# An antibody Fv against an ArsR family regulator

The target was an ArsR family transcriptional regulator from Anaerolineales.

Target sequence: MTQIQNEYTTSAVVFQLLAHPYRLQILDELRRGDACVCHLQAVLGRTQAYVSQQLRILREADVVIDEKDGLNVYYRIVNPHILQLMEVLMGQAKPSRSVPACPCPRCTEEEVCCN

Starting Fv, with heavy (HC) and light (LC) chains each numbered sequentially: VH: EVQLVQSGAEVKKPGASVKVSCKASGYTITDYFIYWVRQAPGQGLEWIGEIDPYDGFTNFNEKFKSRATLTVDTSTSTAYLELSSLRSEDTAVYYCARELGYGYWGQGTLVTVSS VL: DIQMTQSPSSLSASVGDRVTITCKASQNVGNLLAWFQQKPGKAPKGLIRSASILESGVPSRFSGSGSGTDFTLTISSLQPEDFATYYCQQSFFDPITFGQGTKVEIK

Every structure and binding outcome described here was computed, not measured.

## The HC loops and the LC rim

The first round combined HC F33K with LC N28T. HC Phe33 had packed on the target's Tyr50, and LC Asn28 had grazed its Pro103. The mutant looked like a large step backward in predicted binding. No reliable pose emerged. Trading an aromatic ring for a positive charge near the target's Arg46 was a plausible cause, though neither swap was tested alone.

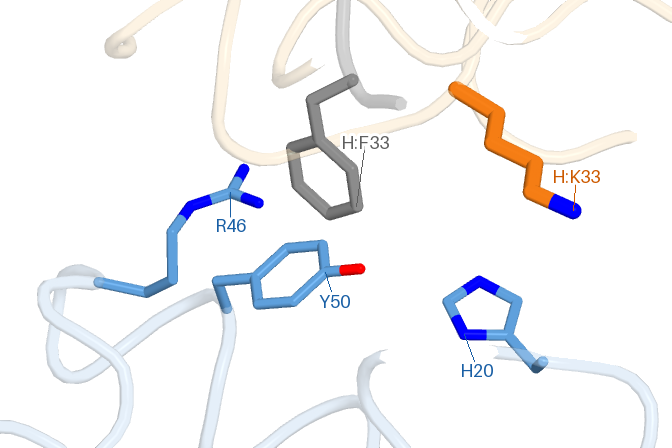
HC F33K beside target His20, Arg46 and Tyr50, with the old side chain gray, the new one orange and target residues blue. These views use one predicted model apiece and draw its polar contacts as dashes; the description keeps to bonds found in a majority of the models.

Next came HC Y32W, F33L and E50R. Besides HC Phe33 on target Tyr50, the old contacts were faint: HC Tyr32 with target Tyr22, and HC Glu50 with target Thr47 and Ala49. With these swaps, affinity was expected to fall steeply. The complex could not be modelled with confidence, perhaps because the ring was lost or the reversed charge repelled target Arg46.

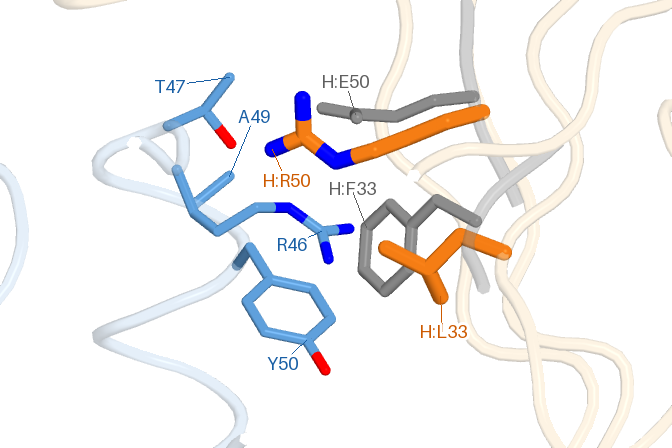
HC F33L and E50R, overlaid on the earlier pose, with target Arg46, Thr47, Ala49 and Tyr50.

LC N31S shortened an asparagine that only brushed target Ala42. Relative to the best design so far, it was predicted to bind about the same. The serine made no lasting contact, suggesting that the original touch had contributed little.

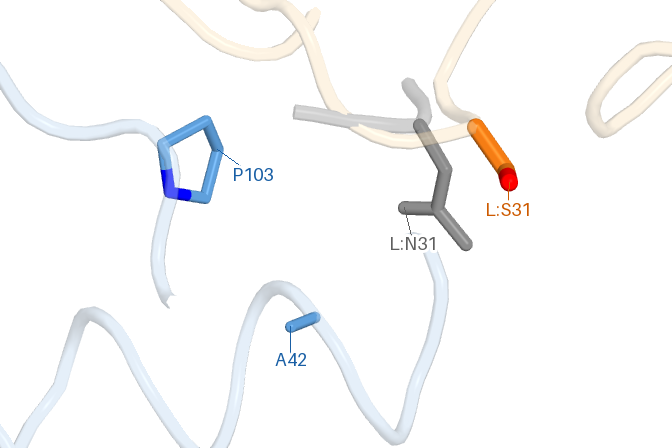
LC N31S near target Ala42 and Pro103.

HC F33V was then paired with HC D52Y. HC Phe33 had rested on target Tyr50, while HC Asp52 had barely reached Tyr50 and Gln54. Predicted binding was stronger, and both swaps were carried forward. HC Val33 only skimmed target Tyr22 and Arg46, but HC Tyr52 packed on both and on Tyr50. HC Asp55 also gained packing on target His20 and Tyr50, and a hydrogen bond to the latter. The new ring probably more than replaced the old one, since tyrosine offers a broad face to aromatic and arginine side chains.

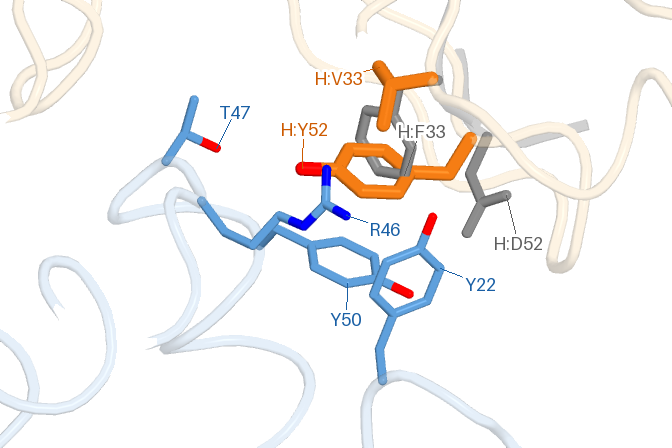
HC D52Y and F33V, with the old binder overlaid on the new pose, among target Tyr22, Arg46, Thr47 and Tyr50.

## Side chains of CDR-L3 and CDR-H2

LC F92S removed a ring that packed on target Cys38, Gln41 and Pro103, from a residue whose backbone hydrogen-bonded to Gln41. In the model, this left the binder on par with the best design so far, and the phenylalanine stayed. Serine lost the packing but kept the bond, so the main chain apparently mattered more here than the ring.

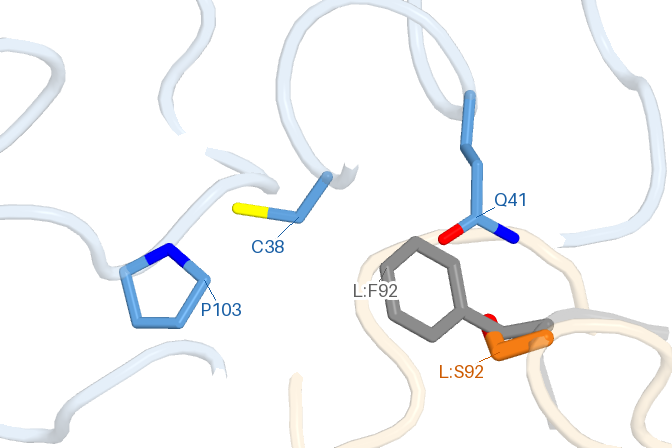
LC F92S with target Cys38, Gln41 and Pro103.

HC F57Y added a hydroxyl to a ring lying against target Ala49, Tyr50 and Gln53. Set against the best design so far, the variant was a stronger predicted binder and took its place. HC Tyr57 packed on target Tyr50 and Gln53, and the gains lay elsewhere. HC Glu50 exchanged a hydrogen bond to target Thr47 for a salt bridge with Arg46, LC Asp94 bonded to Thr47, and LC Phe92 formed a main-chain bond with Gln48. HC Tyr52 lost its packing on target Arg46, as did HC Asp55 on Tyr50. The hydroxyl had no evident partner, so the benefit may have come from a small resettling of the interface.

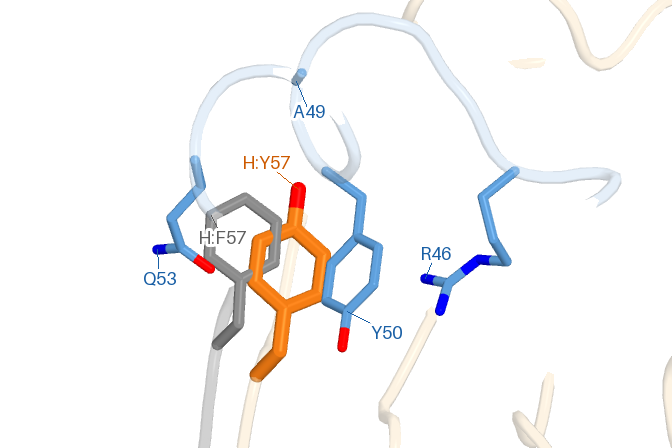
HC F57Y with target Arg46, Ala49, Tyr50 and Gln53.

## CDR-H3 and the surrounding loops

HC L100D arrived with LC G30L. HC Leu100 had no stable contact, and LC Gly30 just touched target Ala101. The mutant looked like a step backward in computed affinity. LC Leu30 packed on target Cys38 and Cys102, while HC Asp100 found no partner. The contacts did not explain the loss, although an unpaired charge can be costly to shield from water.

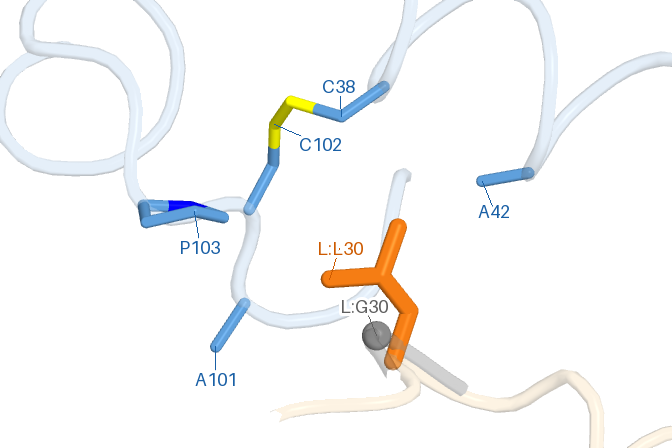
LC G30L with target Cys38, Ala42, Ala101, Cys102 and Pro103.

The following round made HC Y52H, Y54W and E99R. HC Tyr52 had packed on target Tyr22 and Tyr50. HC Tyr54 had lain on target His20 and Pro21 and hydrogen-bonded to the backbone of Ala19, and HC Glu99 had grazed Gly45 and Arg46. Affinity was expected to drop sharply, and no dependable pose was found. Reshaping both rings or placing an arginine near the target's own could each have been responsible.

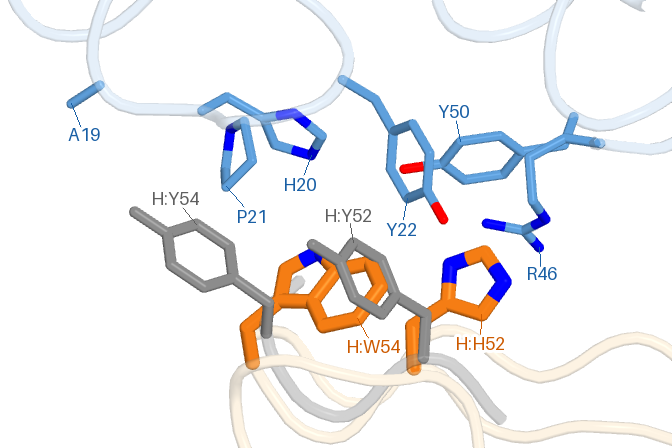
HC Y54W and Y52H, overlaid on the earlier pose, with target Ala19, His20, Pro21, Tyr22 and Tyr50.

HC Y54M, Y57K and E99L replaced the tyrosine on target Ala19, His20 and Pro21, the tyrosine on Tyr50 and Gln53, and the glutamate near Arg46. Relative to the best design so far, predicted binding was far worse. The binding geometry was again uncertain. Flexible chains probably could not stand in for flat rings, though the lost acid may also have counted.

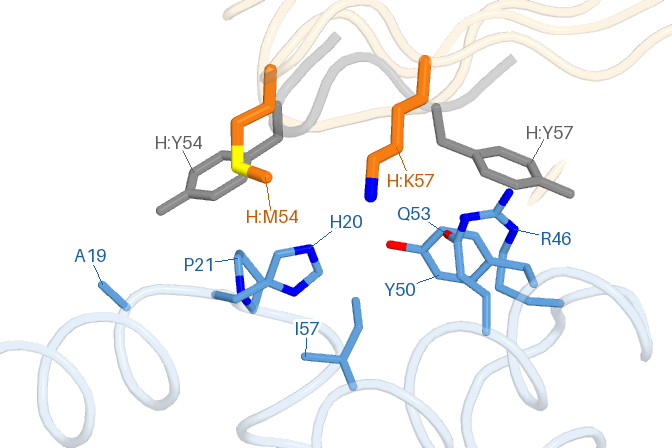
HC Y54M and Y57K, overlaid on the earlier pose, with target Ala19, His20, Pro21, Tyr50 and Gln53.

HC Y52S was combined with LC G30T and F92H. HC Tyr52 had covered target Tyr22 and Tyr50, and LC Gly30 had brushed Ala101. LC Phe92 had packed on target Cys38 and Gln41, with backbone bonds to Gln41 and Gln48. Computed binding was much weaker, with no trustworthy pose. Because LC position 92 had earlier tolerated serine, losing HC Tyr52 was the leading suspect, though an unproven one.

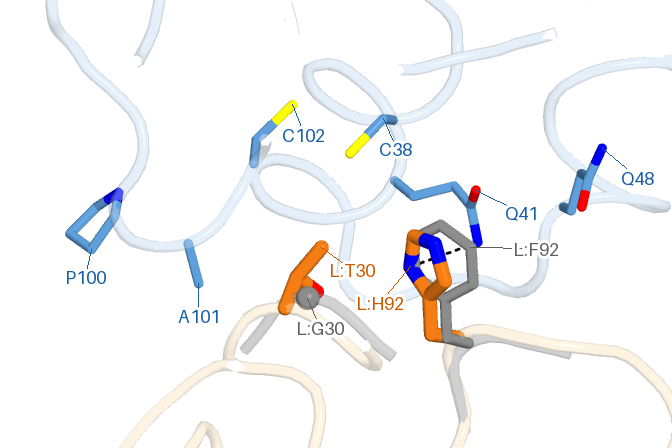
LC F92H and G30T with target Cys38, Gln41, Gln48 and Ala101.

## Around the target's Arg46

HC V33F restored the original ring, alongside HC Y35V and LC S91F. HC Val33 had packed on target Arg46, HC Tyr35 had grazed it, and LC Ser91 had lightly touched Arg46 and Thr47. The swaps made the binder superior in predicted affinity to the best design so far, and all were kept. HC Phe33 now packed on target Tyr22, Arg46 and Tyr50, LC Phe91 on Gly45, and HC Leu100 on Arg46. HC Val35 made no steady contact. A fuller aromatic enclosure probably helped, with the target's glycine leaving its backbone open to a ring, but no swap was isolated.

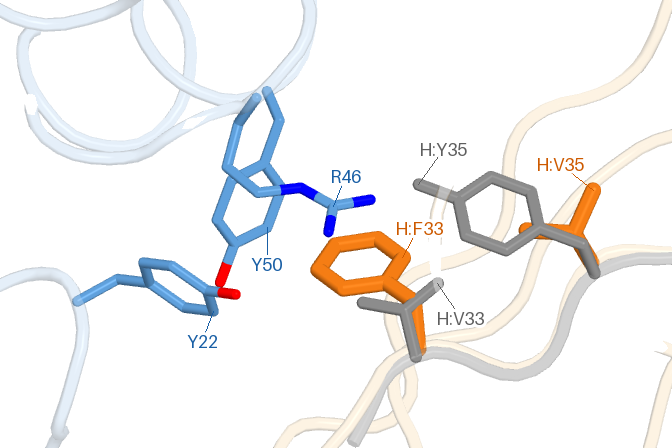
HC V33F and Y35V with target Tyr22, Arg46 and Tyr50.

The next round brought HC N59K, HC L100F and LC F93Y. HC Leu100 had packed on target Arg46, while HC Asn59 had skimmed Ala49 and LC Phe93 had skimmed Gln48. The variant was modelled as an equivalent binder and was not adopted. HC Lys59 packed on target Ala49, LC Tyr93 on Gln48 and HC Glu99 on Arg46, but HC Phe100 merely brushed Leu44. Gains and losses may have cancelled.

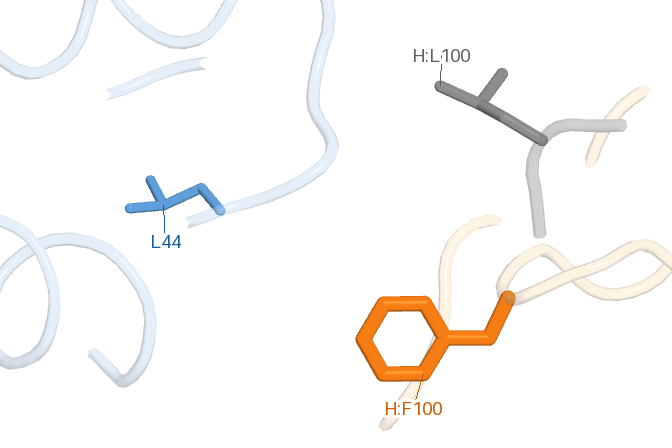
HC L100F beside target Leu44, with the old binder overlaid on the new pose.

## Polar contacts and the CDR-L1 edge

HC Y57W came with LC N31D and D94L. HC Tyr57 had packed on target Tyr50 and Gln53, LC Asn31 had grazed Ala42 and Ala101, and LC Asp94 had hydrogen-bonded to the backbone of Ala49. In predicted binding, the mutant looked like a major setback. Yet HC Trp57 packed on target Ala49, Tyr50 and Gln53, LC Asp31 packed on Pro100 and Ala101 and bonded to the latter, and LC Leu94 rested on Thr47. The bond to Ala49 was gone, as was that from LC Phe92 to target Gln48. Extra contact apparently could not repay these losses.

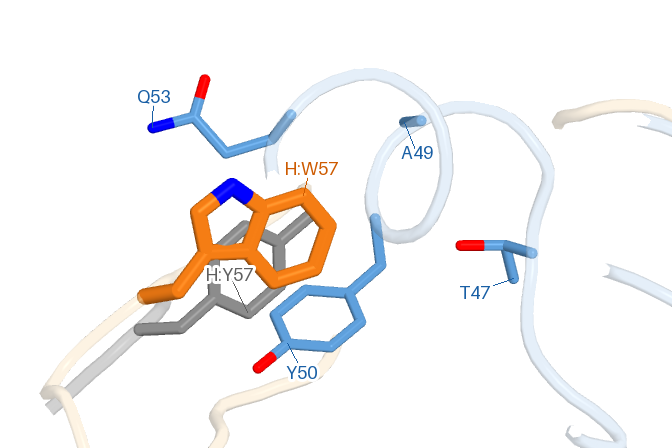
HC Y57W with target Thr47, Ala49, Tyr50 and Gln53.

HC D55M was joined by LC F91W and D94F. HC Asp55 had packed on target His20 and hydrogen-bonded to it and Tyr50. LC Phe91 had covered target Gly45, and LC Asp94 had bonded to the Ala49 backbone. Affinity was expected to fall a long way, and no credible pose was obtained. Neither methionine nor phenylalanine could reproduce a carboxylate's bonds, and the tryptophan may have been too bulky.

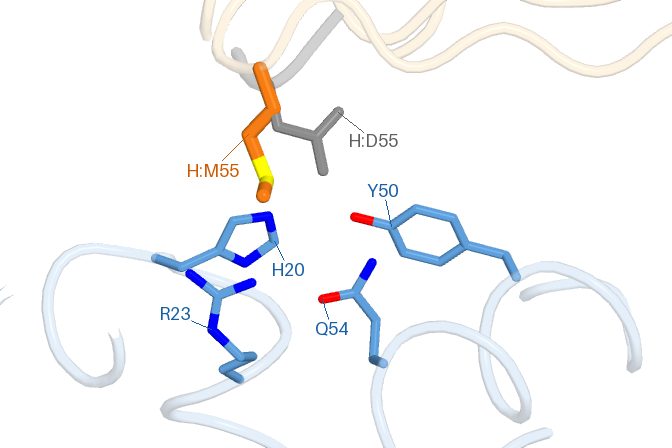
HC D55M, overlaid on the earlier pose, with target His20, Arg23, Tyr50 and Gln54.

HC D55S and LC G30Y altered the aspartate bonded to target His20 and Tyr50 and the glycine beside Ala101. Relative to the best design so far, the pair was predicted to bind far worse. LC Tyr30 packed on target Cys38, LC Leu32 on Ala42 and LC Ile53 on Pro100. However, HC Ser55 held no contact, and HC Tyr52 slipped off target Tyr50. The aspartate had probably helped to secure that whole patch.

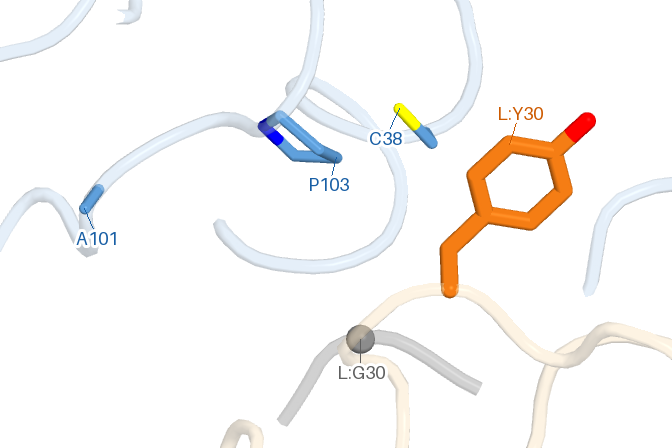
LC G30Y with target Cys38, Ala101 and Pro103.

LC G30L then returned alone, replacing the glycine that grazed target Ala101. Computed binding was about the same, and the glycine stayed. LC Leu30 packed on target Cys38 and Cys102, LC Leu32 on Gly45 and LC Phe93 on Gln48. In exchange, HC Glu50 lost its salt bridge to target Arg46, and LC Phe92 left Cys38. This apparent trade pointed to HC L100D as the earlier liability, although the background had since changed.

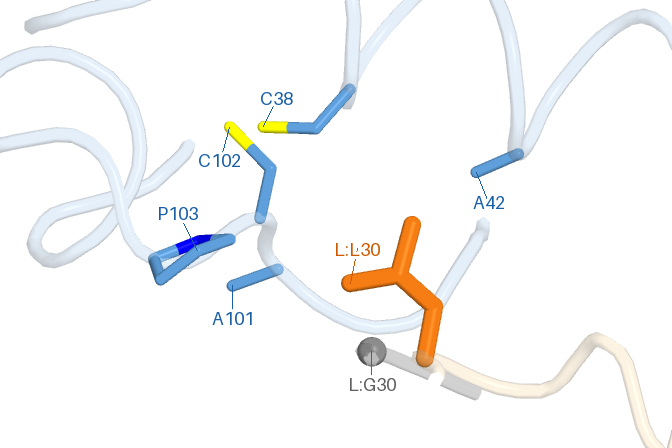
LC G30L with target Cys38, Ala42, Ala101, Cys102 and Pro103.

## CDR-H1 and the stretch from Arg46 to Tyr50

HC F33Q and E50D were tried with LC N31Q. HC Phe33 had packed on target Tyr22, Arg46 and Tyr50, HC Glu50 had paired with Arg46, and LC Asn31 had brushed Ala42 and Ala101. The swaps made the binder far inferior in predicted affinity. HC Gln33 scarcely reached target Tyr22 and Arg46, and HC Asp50, probably too short, made no contact. HC Leu100 lost target Arg46, and LC Phe92 lost its bond to Gln48. New packing by LC Gln31 on target Ala101 and HC Tyr54 on Ala19 seemingly could not offset a dismantled center.

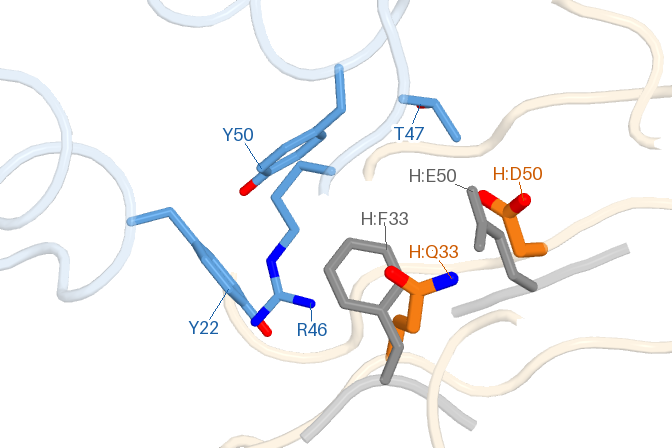
HC F33Q and E50D with target Tyr22, Arg46, Thr47 and Tyr50.

HC T30H and I34S were combined with LC F93H. Neither HC residue had a steady target contact, and LC Phe93 had only skimmed target Gln48. Set against the best design so far, the variant was a stronger predicted binder, and all its swaps were kept. The HC positions still made no lasting contact, whereas LC His93 packed on target Gln48 and hydrogen-bonded to it. A polar ring plausibly suited that amide, though indirect help from the HC swaps could not be excluded.

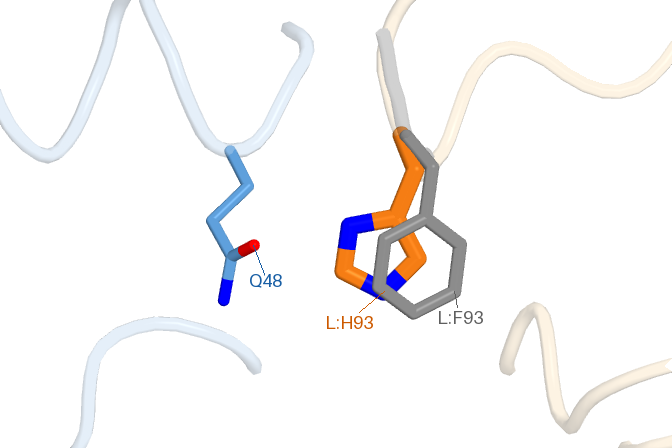
LC F93H with target Gln48.

## The assembled interface

That variant was the best overall, with a confidently modelled interface and far better predicted binding than the start. It carried HC T30H, I34S, Y35V, D52Y and F57Y, and LC S91F and F93H.

Final sequence: VH: EVQLVQSGAEVKKPGASVKVSCKASGYTIHDYFSVWVRQAPGQGLEWIGEIYPYDGYTNFNEKFKSRATLTVDTSTSTAYLELSSLRSEDTAVYYCARELGYGYWGQGTLVTVSS VL: DIQMTQSPSSLSASVGDRVTITCKASQNVGNLLAWFQQKPGKAPKGLIRSASILESGVPSRFSGSGSGTDFTLTISSLQPEDFATYYCQQFFHDPITFGQGTKVEIK

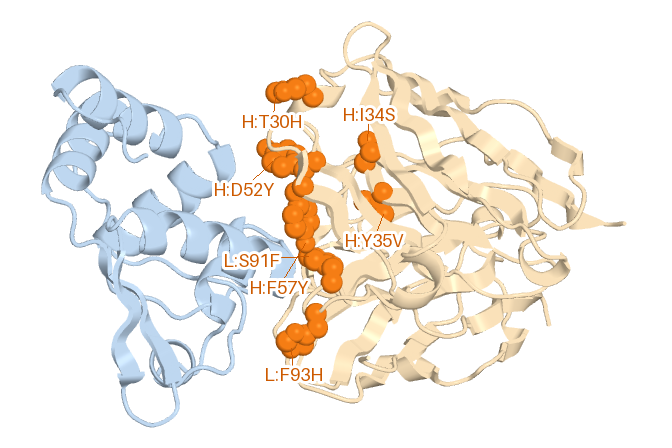
The final complex, with the target pale blue, the binder pale orange and side chains that differ from the start as orange spheres.

The predictions favored an aromatic cluster around the target's Tyr22, Arg46 and Tyr50, built from HC Phe33, Tyr52 and Tyr57, with HC Tyr54 covering His20 and Pro21. They also favored well-placed acids: HC Glu50 and Glu99 in salt bridges with target Arg46, and HC Asp55 bonded to His20 and Tyr50. On the LC side, the preferred design set Phe91 on target Gly45, Ile96 on Thr47, Leu32 on Gln41 and the polar ring of His93 on Gln48. LC position 92 seemed to work mainly through backbone bonds to target Gln41 and Gln48.

Most of the warnings came from combined swaps and so remained tentative. The predictions disfavored positive charges near target Arg46, stripping rings from the HC cluster without replacement, shortening or removing the paired acids, and hydrophobic substitutes for LC Asp94. Extra contact from LC positions 30 and 31 brought no predicted gain in any variant tried, and never made up for disrupted central packing or hydrogen bonds.